# Fitting a nanobody to bacterial sulfite reductase

Let's begin on the surface that the binder covered. On our target, a bacterial sulfite reductase, it was a patch of helices and neighboring loops, with hydrophobic side chains set among charges of both signs. Everything I say about structures and binding comes from computational prediction, and none of it was measured.

Here is the target sequence: MNDATQDFVRPGYETQPIPGFPHAPSDWSCEQAEKVAQTEGLALTEAHWQVVRALQELCTQNAEPALNARDLHDALDEHFHADGGIKYLYELFPKGPLAQGCLLAGVEPPAGTRDQGMGSAV

And here is the starting nanobody: QLQLVESGGGLVQPGGSLRLSCEASGFDIIYNLMGWYRQAPGKQRELVAFITIVGDADYADSVKGRFTISRDNAKNTVYLQMNSLRPEDTAIYYCAAGRYRFGNRREYWGKGTPVTVSS

Backbone model:
């Protein structure tokens, strides 16, 4: 069942649970996210980290490819409704909550009909 | 439709140099770990070089100091600069994109570009 010769794997890369990020990808770290934020021109706050955690959880718990970009966007909007929903998310991520949020979270956004990374930021 | 298209391979003398390119279409490489693999006839495919989304690179011991991986996210392209080539570097070189976890392995592979190092 293991196809190590076919796996795209960084040799010797092992993870420990990251406190505060129980759904983080195995090769993710807060340091990586801070480097991404620097490149993106984002000043990270606890609000940004809350969105990162939500994205990691949503992408992990929805392992099937049925979750498209619209569904993920709507799930974030609902999750942060009390904070202002979509408007709040775009204040945190001016170039798009999925585009910038997934990059920070270390997840590839799910495939959609017009992939968020190909023509427009959401 | 997702594609990785390699180019830049060919015939080169020992000690020579080649630059391989891998252009992605259908997805943004900014979200992906990128790598180069090679396979010589009768051998298993082996990792040559690997680059993270933040630009940290790693190399097989056999190519350290001679090969350099780089990425240009704006051009959606990954490069492998190969210097001081040896006959042992003769192989088909494959570009790959993917990630390690999420219980869902997304592996995108190119068709490969042949490299022959001989007199």
């Amino acid at each position: 069942m293991n196809d190590a010769t076919q796996d795209f794997v960084r040799p010797g890369y092992e993870t420990q649970p990251i406190p505060g990020f129980p759904h983080a990808p195995s090769d993710w770290s807060c340091e990586q996210a801070e480097k991404v934020a620097q490149t993106e021109g984002l000043a990270l706050t606890e609000a940004h980290w809350q969105v990162v955690r939500a994205l990691q959880e949503l992408c992990t718990q929805n392992a099937e490819p049925a979750l498209n970009a619209r569904d993920l966007h709507d799930a974030l909007d609902e999750h942060f409704h009390a904070d202002g929903g979509i408007k709040y998310l775009y204040e945190l991520f001016p170039k798009g909550p999925l585009a910038q949020g997934c990059l920070l979270a270390g997840v590839e956004p799910p495939a959609g009909t017009r992939d968020q990374g190909m023509g427009s930021a959401v | 439709q997702l594609q990785l298209v390699e180019s830049g391979g060919g015939l080169v003398q020992p000690g020579g140099s080649l630059r391989l390119s891998c252009e992605a279409s259908g997805f943004d490489i900014i979200y992906n770990l990128m790598g180069w693999y090679r396979q010589a006839p009768g051998k298993q495919r082996e990792l040559v070089a690997f680059i993270t989304i933040v630009g940290d690179a790693d190399y097989a011991d056999s190519v350290k100091g001679r090969f350099t991986i780089s990425r240009d996210n704006a051009k959606n392209t990954v490069y492998l600069q190969m210097n001081s080539l040896r006959p042992e570097d003769t192989a088909i070189y494959y570009c790959a994109a993917g990630r390690y976890r999420f219980g869902n392995r997304r592996e995108y592979w190119g068709k490969g570009t042949p490299v022959t190092v001989s007199s």

I number each chain sequentially, without an antibody numbering scheme. In the binder's first recognition loop, CDR1, Ile30 rested on target Leu103, Tyr31 lay against the same region, and Leu33 met target Phe8. From CDR2, Phe50 reached target Arg10, Ile53 and Val54 covered the helix around target Gln32, and Asp56 paired with target Lys35. From CDR3, Arg99 paired with target Glu108, while Ala96 and Glu107 met target Phe8.

Each step made one mutation in the best design so far, which I'll call the incumbent.

## 1. F102A

The binder with F102A was predicted to outbind the starting design and became the incumbent. In CDR3, Phe102 had only grazed target Cys59, Thr60 and Ala63, and alanine did the same. But the pose shifted: binder Arg105 gained a salt bridge to target Asp27, while binder Tyr37 lost its hydrogen bond to the backbone of target Asp7. Removing a bulky ring may have let the loop settle more favorably.

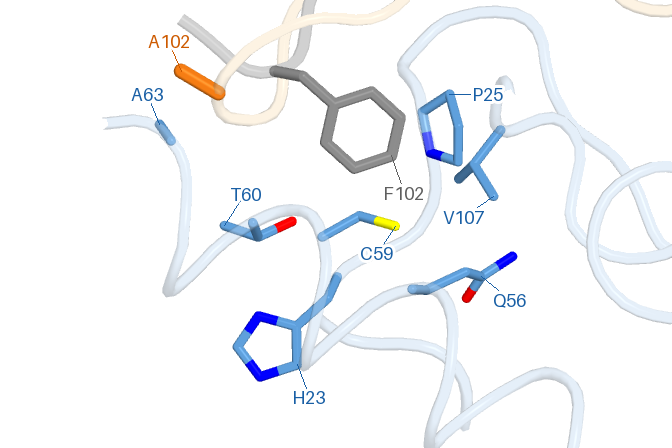
F102A, with the old side chain in gray, the new one in orange, and target residues including Cys59, Thr60 and Ala63 in blue. Only one of the repeated predictions is pictured each time, with dashes for its possible hydrogen bonds; the text follows the consensus of the predictions, so the two can differ.

## 2. A102M

At the same CDR3 position, A102M weakened predicted binding, so alanine stayed. Where alanine had hardly touched, methionine packed against target Cys59, Asn62, Ala66 and Leu67, although the incumbent's hydrogen bond from binder Asn32 to target Glu108 disappeared. Notice that extra contact did not help. With both phenylalanine and methionine behind alanine, I infer that this position suited a small residue.

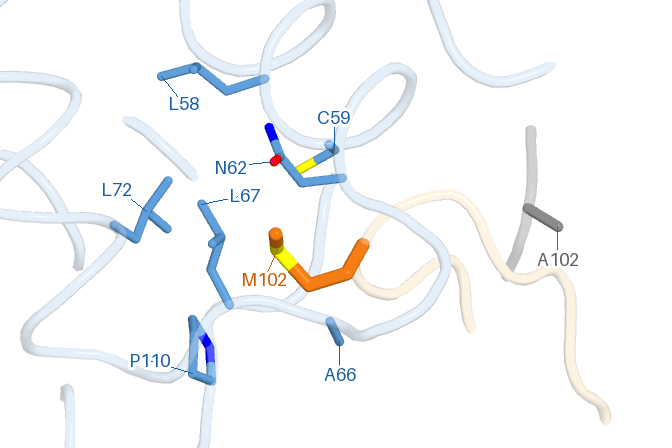
A102M near target Cys59, Asn62, Ala66 and Leu67, with the old binder laid onto the new pose.

## 3. Y100N

The effect of Y100N on modelled binding was detrimental. In CDR3, Tyr100 had lain against target Pro25 and Val107 and hydrogen-bonded to target Thr60. Asparagine merely brushed target Asp27 and the stretch from Gly106 to Glu108, and binder Asn32 lost its bond to target Glu108. A short amide probably could not replace the ring's surface or reach.

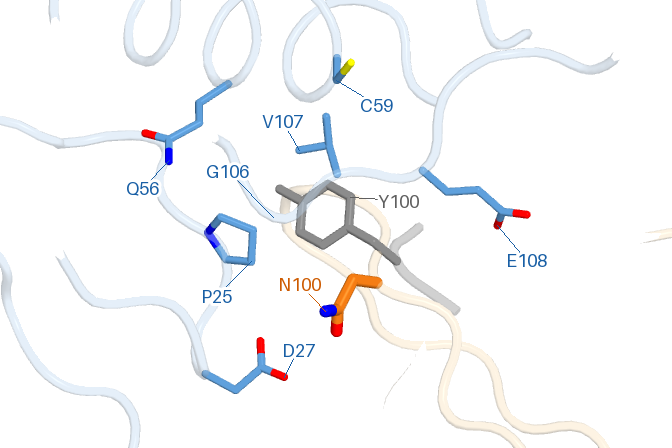
Y100N among target Pro25, Asp27, Gly106, Val107 and Glu108.

## 4. F27S

Over in CDR1, F27S greatly weakened predicted binding. Phe27 had only skimmed target Glu108, and serine made no lasting contact, so the direct contacts explain little.

Elsewhere, binder Tyr31 and Asn32 lost contact with target Glu108, while binder Arg99 gained packing there. Binder Tyr100 left target Val107 and gained a bond to the backbone of target Ser26. Perhaps the phenylalanine had supported the loop's shape from within.

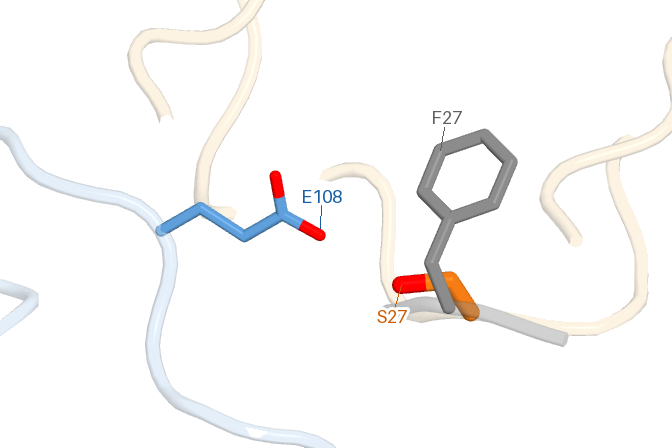
F27S shown with target Glu108.

## 5. R105N

The binder with R105N was computed to underperform the incumbent by a wide margin. In CDR3, Arg105 had lain against target Asp27, formed a salt bridge with it, and hydrogen-bonded to the backbone of target Gly106. Asparagine offered a hydrogen bond to target Ser26 instead, and binder Asn32 again lost its bond. Both length and positive charge seemed useful beside this acidic loop residue.

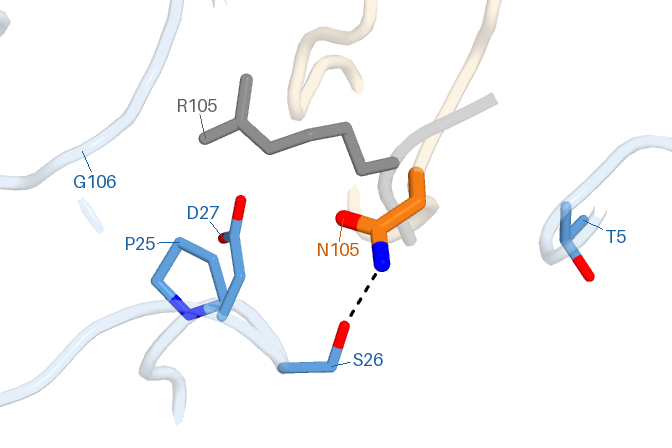
R105N beside target Ser26, Asp27 and Gly106.

## 6. Y100I

The predicted effect of Y100I on binding was unfavorable. Isoleucine kept this CDR3 position against target Pro25, but lacked tyrosine's contact with target Val107 and its hydrogen bond to target Thr60. Binder Asn32 also let go of target Glu108. Hydrophobic character alone apparently did not do the job.

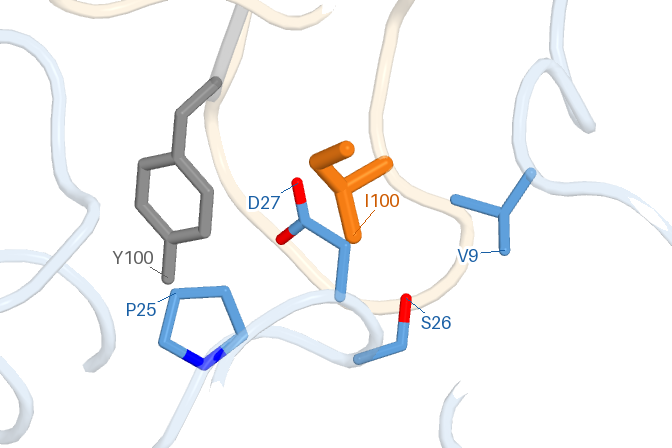
Y100I near target Pro25, Ser26 and Asp27, with the old binder laid onto the new pose.

## 7. I53S

The CDR2 mutation I53S sharply weakened modelled binding. Ile53 had rested against Gln32 on a target helix. With serine, the binder could not be placed reliably, so I have no new contacts to describe. A small polar group may have given that helix too little nonpolar surface to lean on.

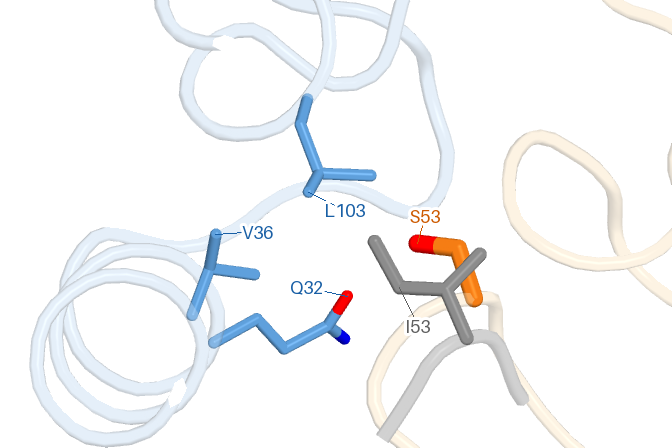
I53S with target Gln32, Val36 and Leu103.

## 8. R99N

The binder with R99N fell short of the incumbent in predicted binding. In CDR3, arginine's salt bridge to target Glu108 gave way to a hydrogen bond and packing with the same residue. Binder Asp28 gained a salt bridge to target Arg114 and binder Phe50 reached target Pro11, while binder Asn32 lost its bond. Those gains apparently did not repay the loss of the original charge pair.

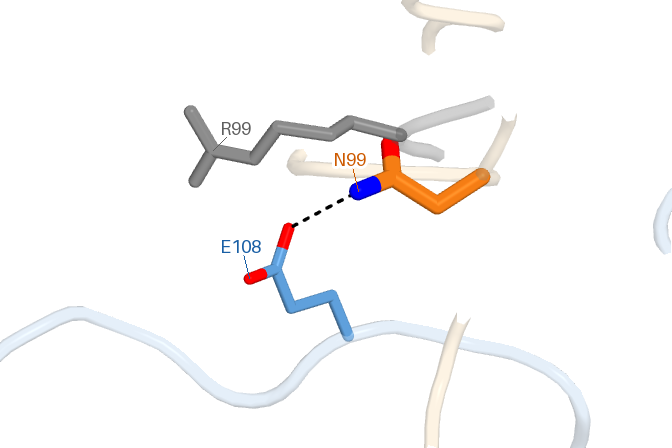
R99N alongside target Glu108.

## 9. R105Y

Further along CDR3, R105Y weakened computed binding. Tyrosine still lay against target Asp27 and hydrogen-bonded to it, but arginine's salt bridge and its bond to the backbone of target Gly106 were gone. Binder Asp28 paired with target Arg114, and binder Asn32 lost its bond. Keeping hold of target Asp27 may explain why tyrosine cost less than asparagine had.

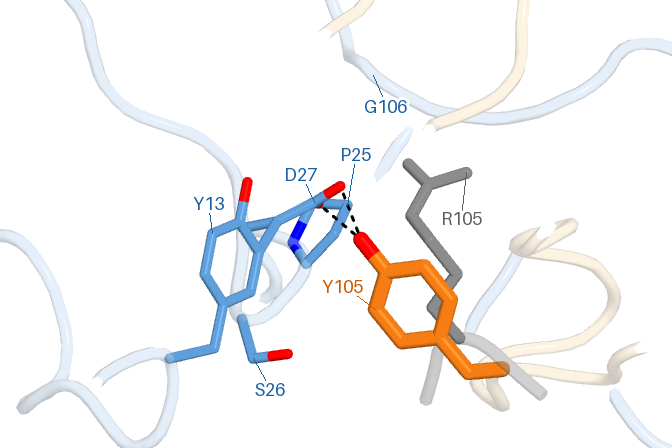
R105Y near target Pro25, Ser26, Asp27 and Gly106.

## 10. R99D

The effect of R99D on predicted binding was severely detrimental. This CDR3 mutation removed the arginine that had paired with target Glu108, and no trustworthy pose emerged. Charge repulsion is a plausible reading, and it fits the order at this position: positive first, neutral behind, and negative far behind.

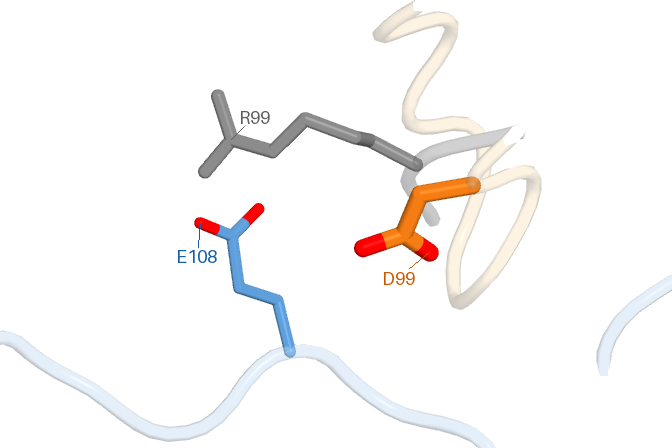
R99D shown with target Glu108.

## 11. G35K

The binder with G35K was predicted to underperform the incumbent. At the end of CDR1, Gly35 had made only glancing contact with target Phe8. Lysine brought a positive charge close to target Arg10, the pose shifted, and binder Leu33 and Tyr37 both came off target Phe8. Added bulk and like charges probably disturbed the fit around that ring.

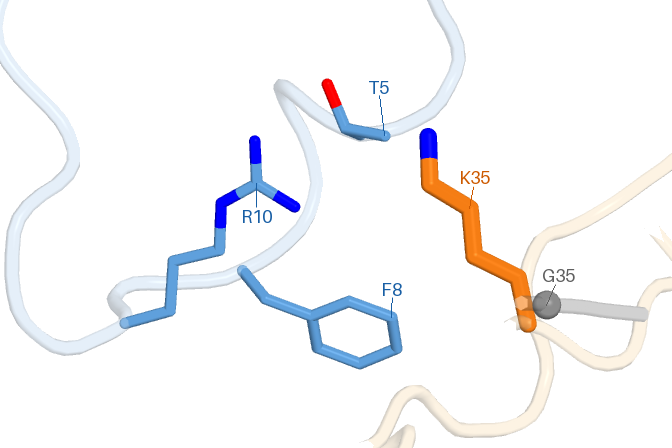
G35K near target Thr5, Phe8 and Arg10.

## 12. R106K

The conservative CDR3 mutation R106K weakened modelled binding, so the incumbent still carried F102A alone. Neither arginine nor lysine kept a stable contact with the target, and the charge was unchanged. The contacts do not explain this result.

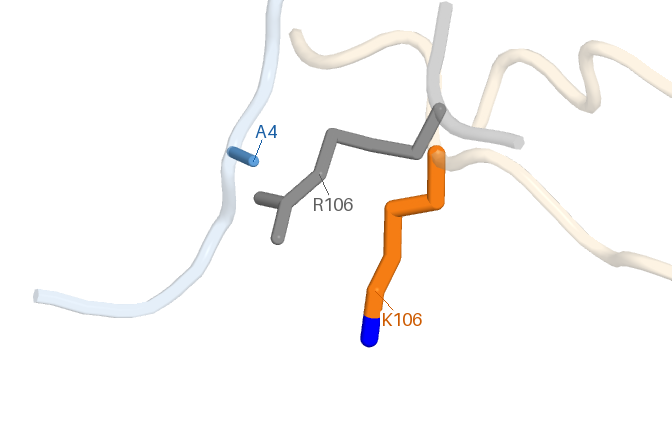
R106K shown with target Ala4.

## 13. E107L

The effect of E107L on predicted binding was favorable, and it joined F102A in the incumbent. In the previous incumbent, Glu107 of CDR3 had only brushed target Gln6, Asp7 and Phe8. Leucine packed against that phenylalanine, and a nonpolar side chain plausibly suited the ring better than a carboxylate.

Binder Gly103 also gained a backbone-to-backbone hydrogen bond with target Ser26. The bond from binder Asn32 to target Glu108 vanished here too, so we should hesitate to blame the earlier setbacks on its loss.

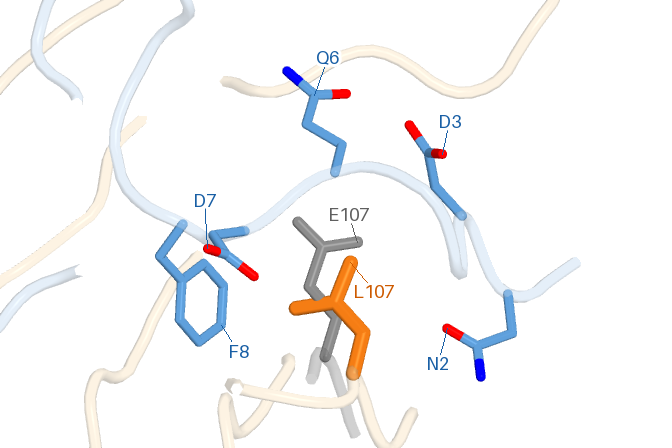
E107L beside target Gln6, Asp7 and Phe8.

## 14. V54N

The binder with V54N fell far behind the new incumbent in computed binding. In CDR2, Val54 had covered target Gln32 and Lys35, whereas asparagine kept only the lysine. Further away, binder Tyr100 lost its packing against target Cys59, and binder Gly103 lost its bond to target Ser26. As with I53S, this helix seemed to prefer a nonpolar partner, since even glutamine and lysine offer hydrocarbon stems.

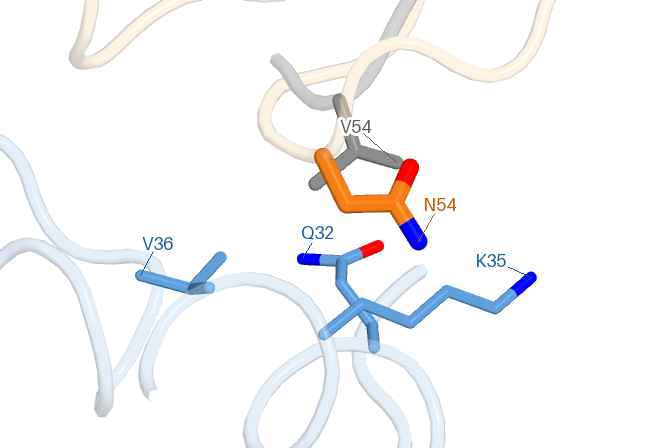
V54N with target Gln32, Lys35 and Val36.

## 15. Y100L

Back in CDR3, Y100L weakened predicted binding. Leucine preserved the packing against target Pro25 and Val107, but gave up tyrosine's contact with target Cys59 and its hydrogen bonds to the side chain and backbone of target Thr60. Binder Tyr31 gained a bond to target Arg114. Asparagine, isoleucine and leucine all lacked the link to that threonine, suggesting that the hydroxyl on a long ring mattered.

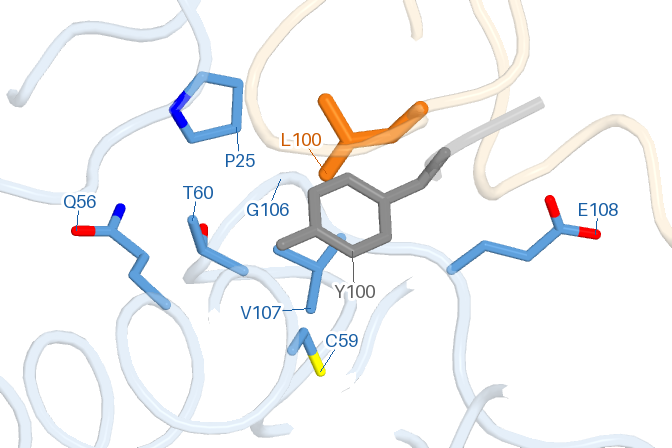
Y100L among target Pro25, Cys59, Thr60 and Val107.

## 16. Y31D

The modelled effect of Y31D on binding was strongly detrimental. In CDR1, Tyr31 had hydrogen-bonded to the backbone of target Ala99 and nestled against target Cys102, Leu103, Glu108 and Pro109. The aspartate variant had no dependable pose. It likely suffered from losing the ring, and perhaps from bringing a negative charge toward target Glu108.

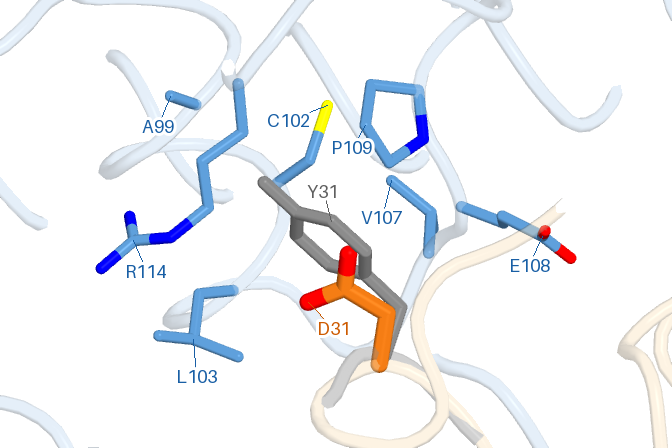
Y31D near target Ala99, Cys102, Leu103, Glu108 and Pro109, with the variant laid onto the earlier design's pose.

## 17. R105G

The binder with R105G was predicted to trail the incumbent by a long way. Glycine surrendered this CDR3 arginine's hold on target Asp27 and Gly106 and only skimmed target Gln6, Asp7 and Phe8. Binder Ile53 gained contact with target Val36, but binder Phe50, Tyr100 and Gly103 lost theirs with target Phe8, Cys59 and Ser26, respectively. As with asparagine, losing target Asp27 probably mattered, and glycine may also have loosened the loop.

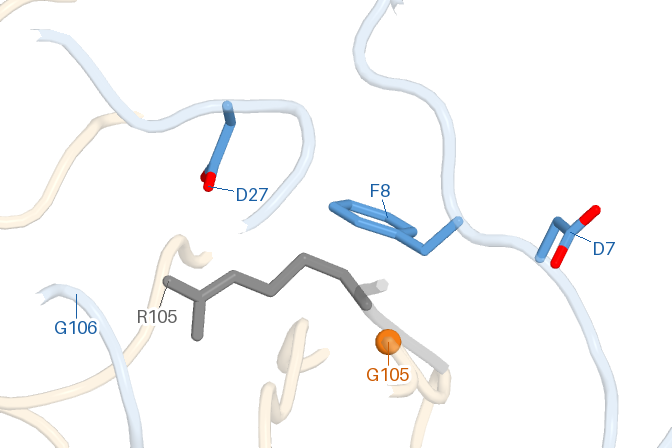
R105G with target Asp7, Phe8, Asp27 and Gly106.

## What this target wants from a binder

The best design overall carried F102A and E107L. Its predicted binding was far better than the start's, with moderate confidence in the modelled interface.

Here is its sequence: QLQLVESGGGLVQPGGSLRLSCEASGFDIIYNLMGWYRQAPGKQRELVAFITIVGDADYADSVKGRFTISRDNAKNTVYLQMNSLRPEDTAIYYCAAGRYRAGNRRLYWGKGTPVTVSS

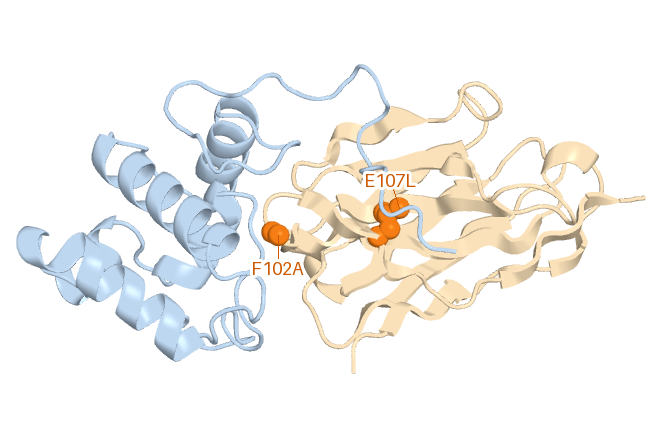
The whole final complex, with the target in pale blue, the binder in pale orange, and the side chains changed by F102A and E107L as orange spheres.

So what should you take away? The predictions favored tyrosines at binder positions 31 and 100, each combining packing with hydrogen bonding. They favored arginines at binder positions 99 and 105, facing target Glu108 and Asp27, and branched nonpolar residues at binder positions 53 and 54, against the helix bearing target Gln32. Around target Phe8, they favored binder Leu107 alongside binder Leu33 and Phe50. Binder Ile30 on target Leu103 and binder Asp56 opposite target Lys35 also remained, though neither was varied.

Where contact was slight or absent, the predictions preferred a small alanine at binder position 102 and keeping binder Phe27, Gly35 and Arg106. They argued against small polar replacements for the packing residues, against a negative charge facing target Glu108 or a bulky positive one beside target Arg10, and against assuming that a residue with little target contact is free to change.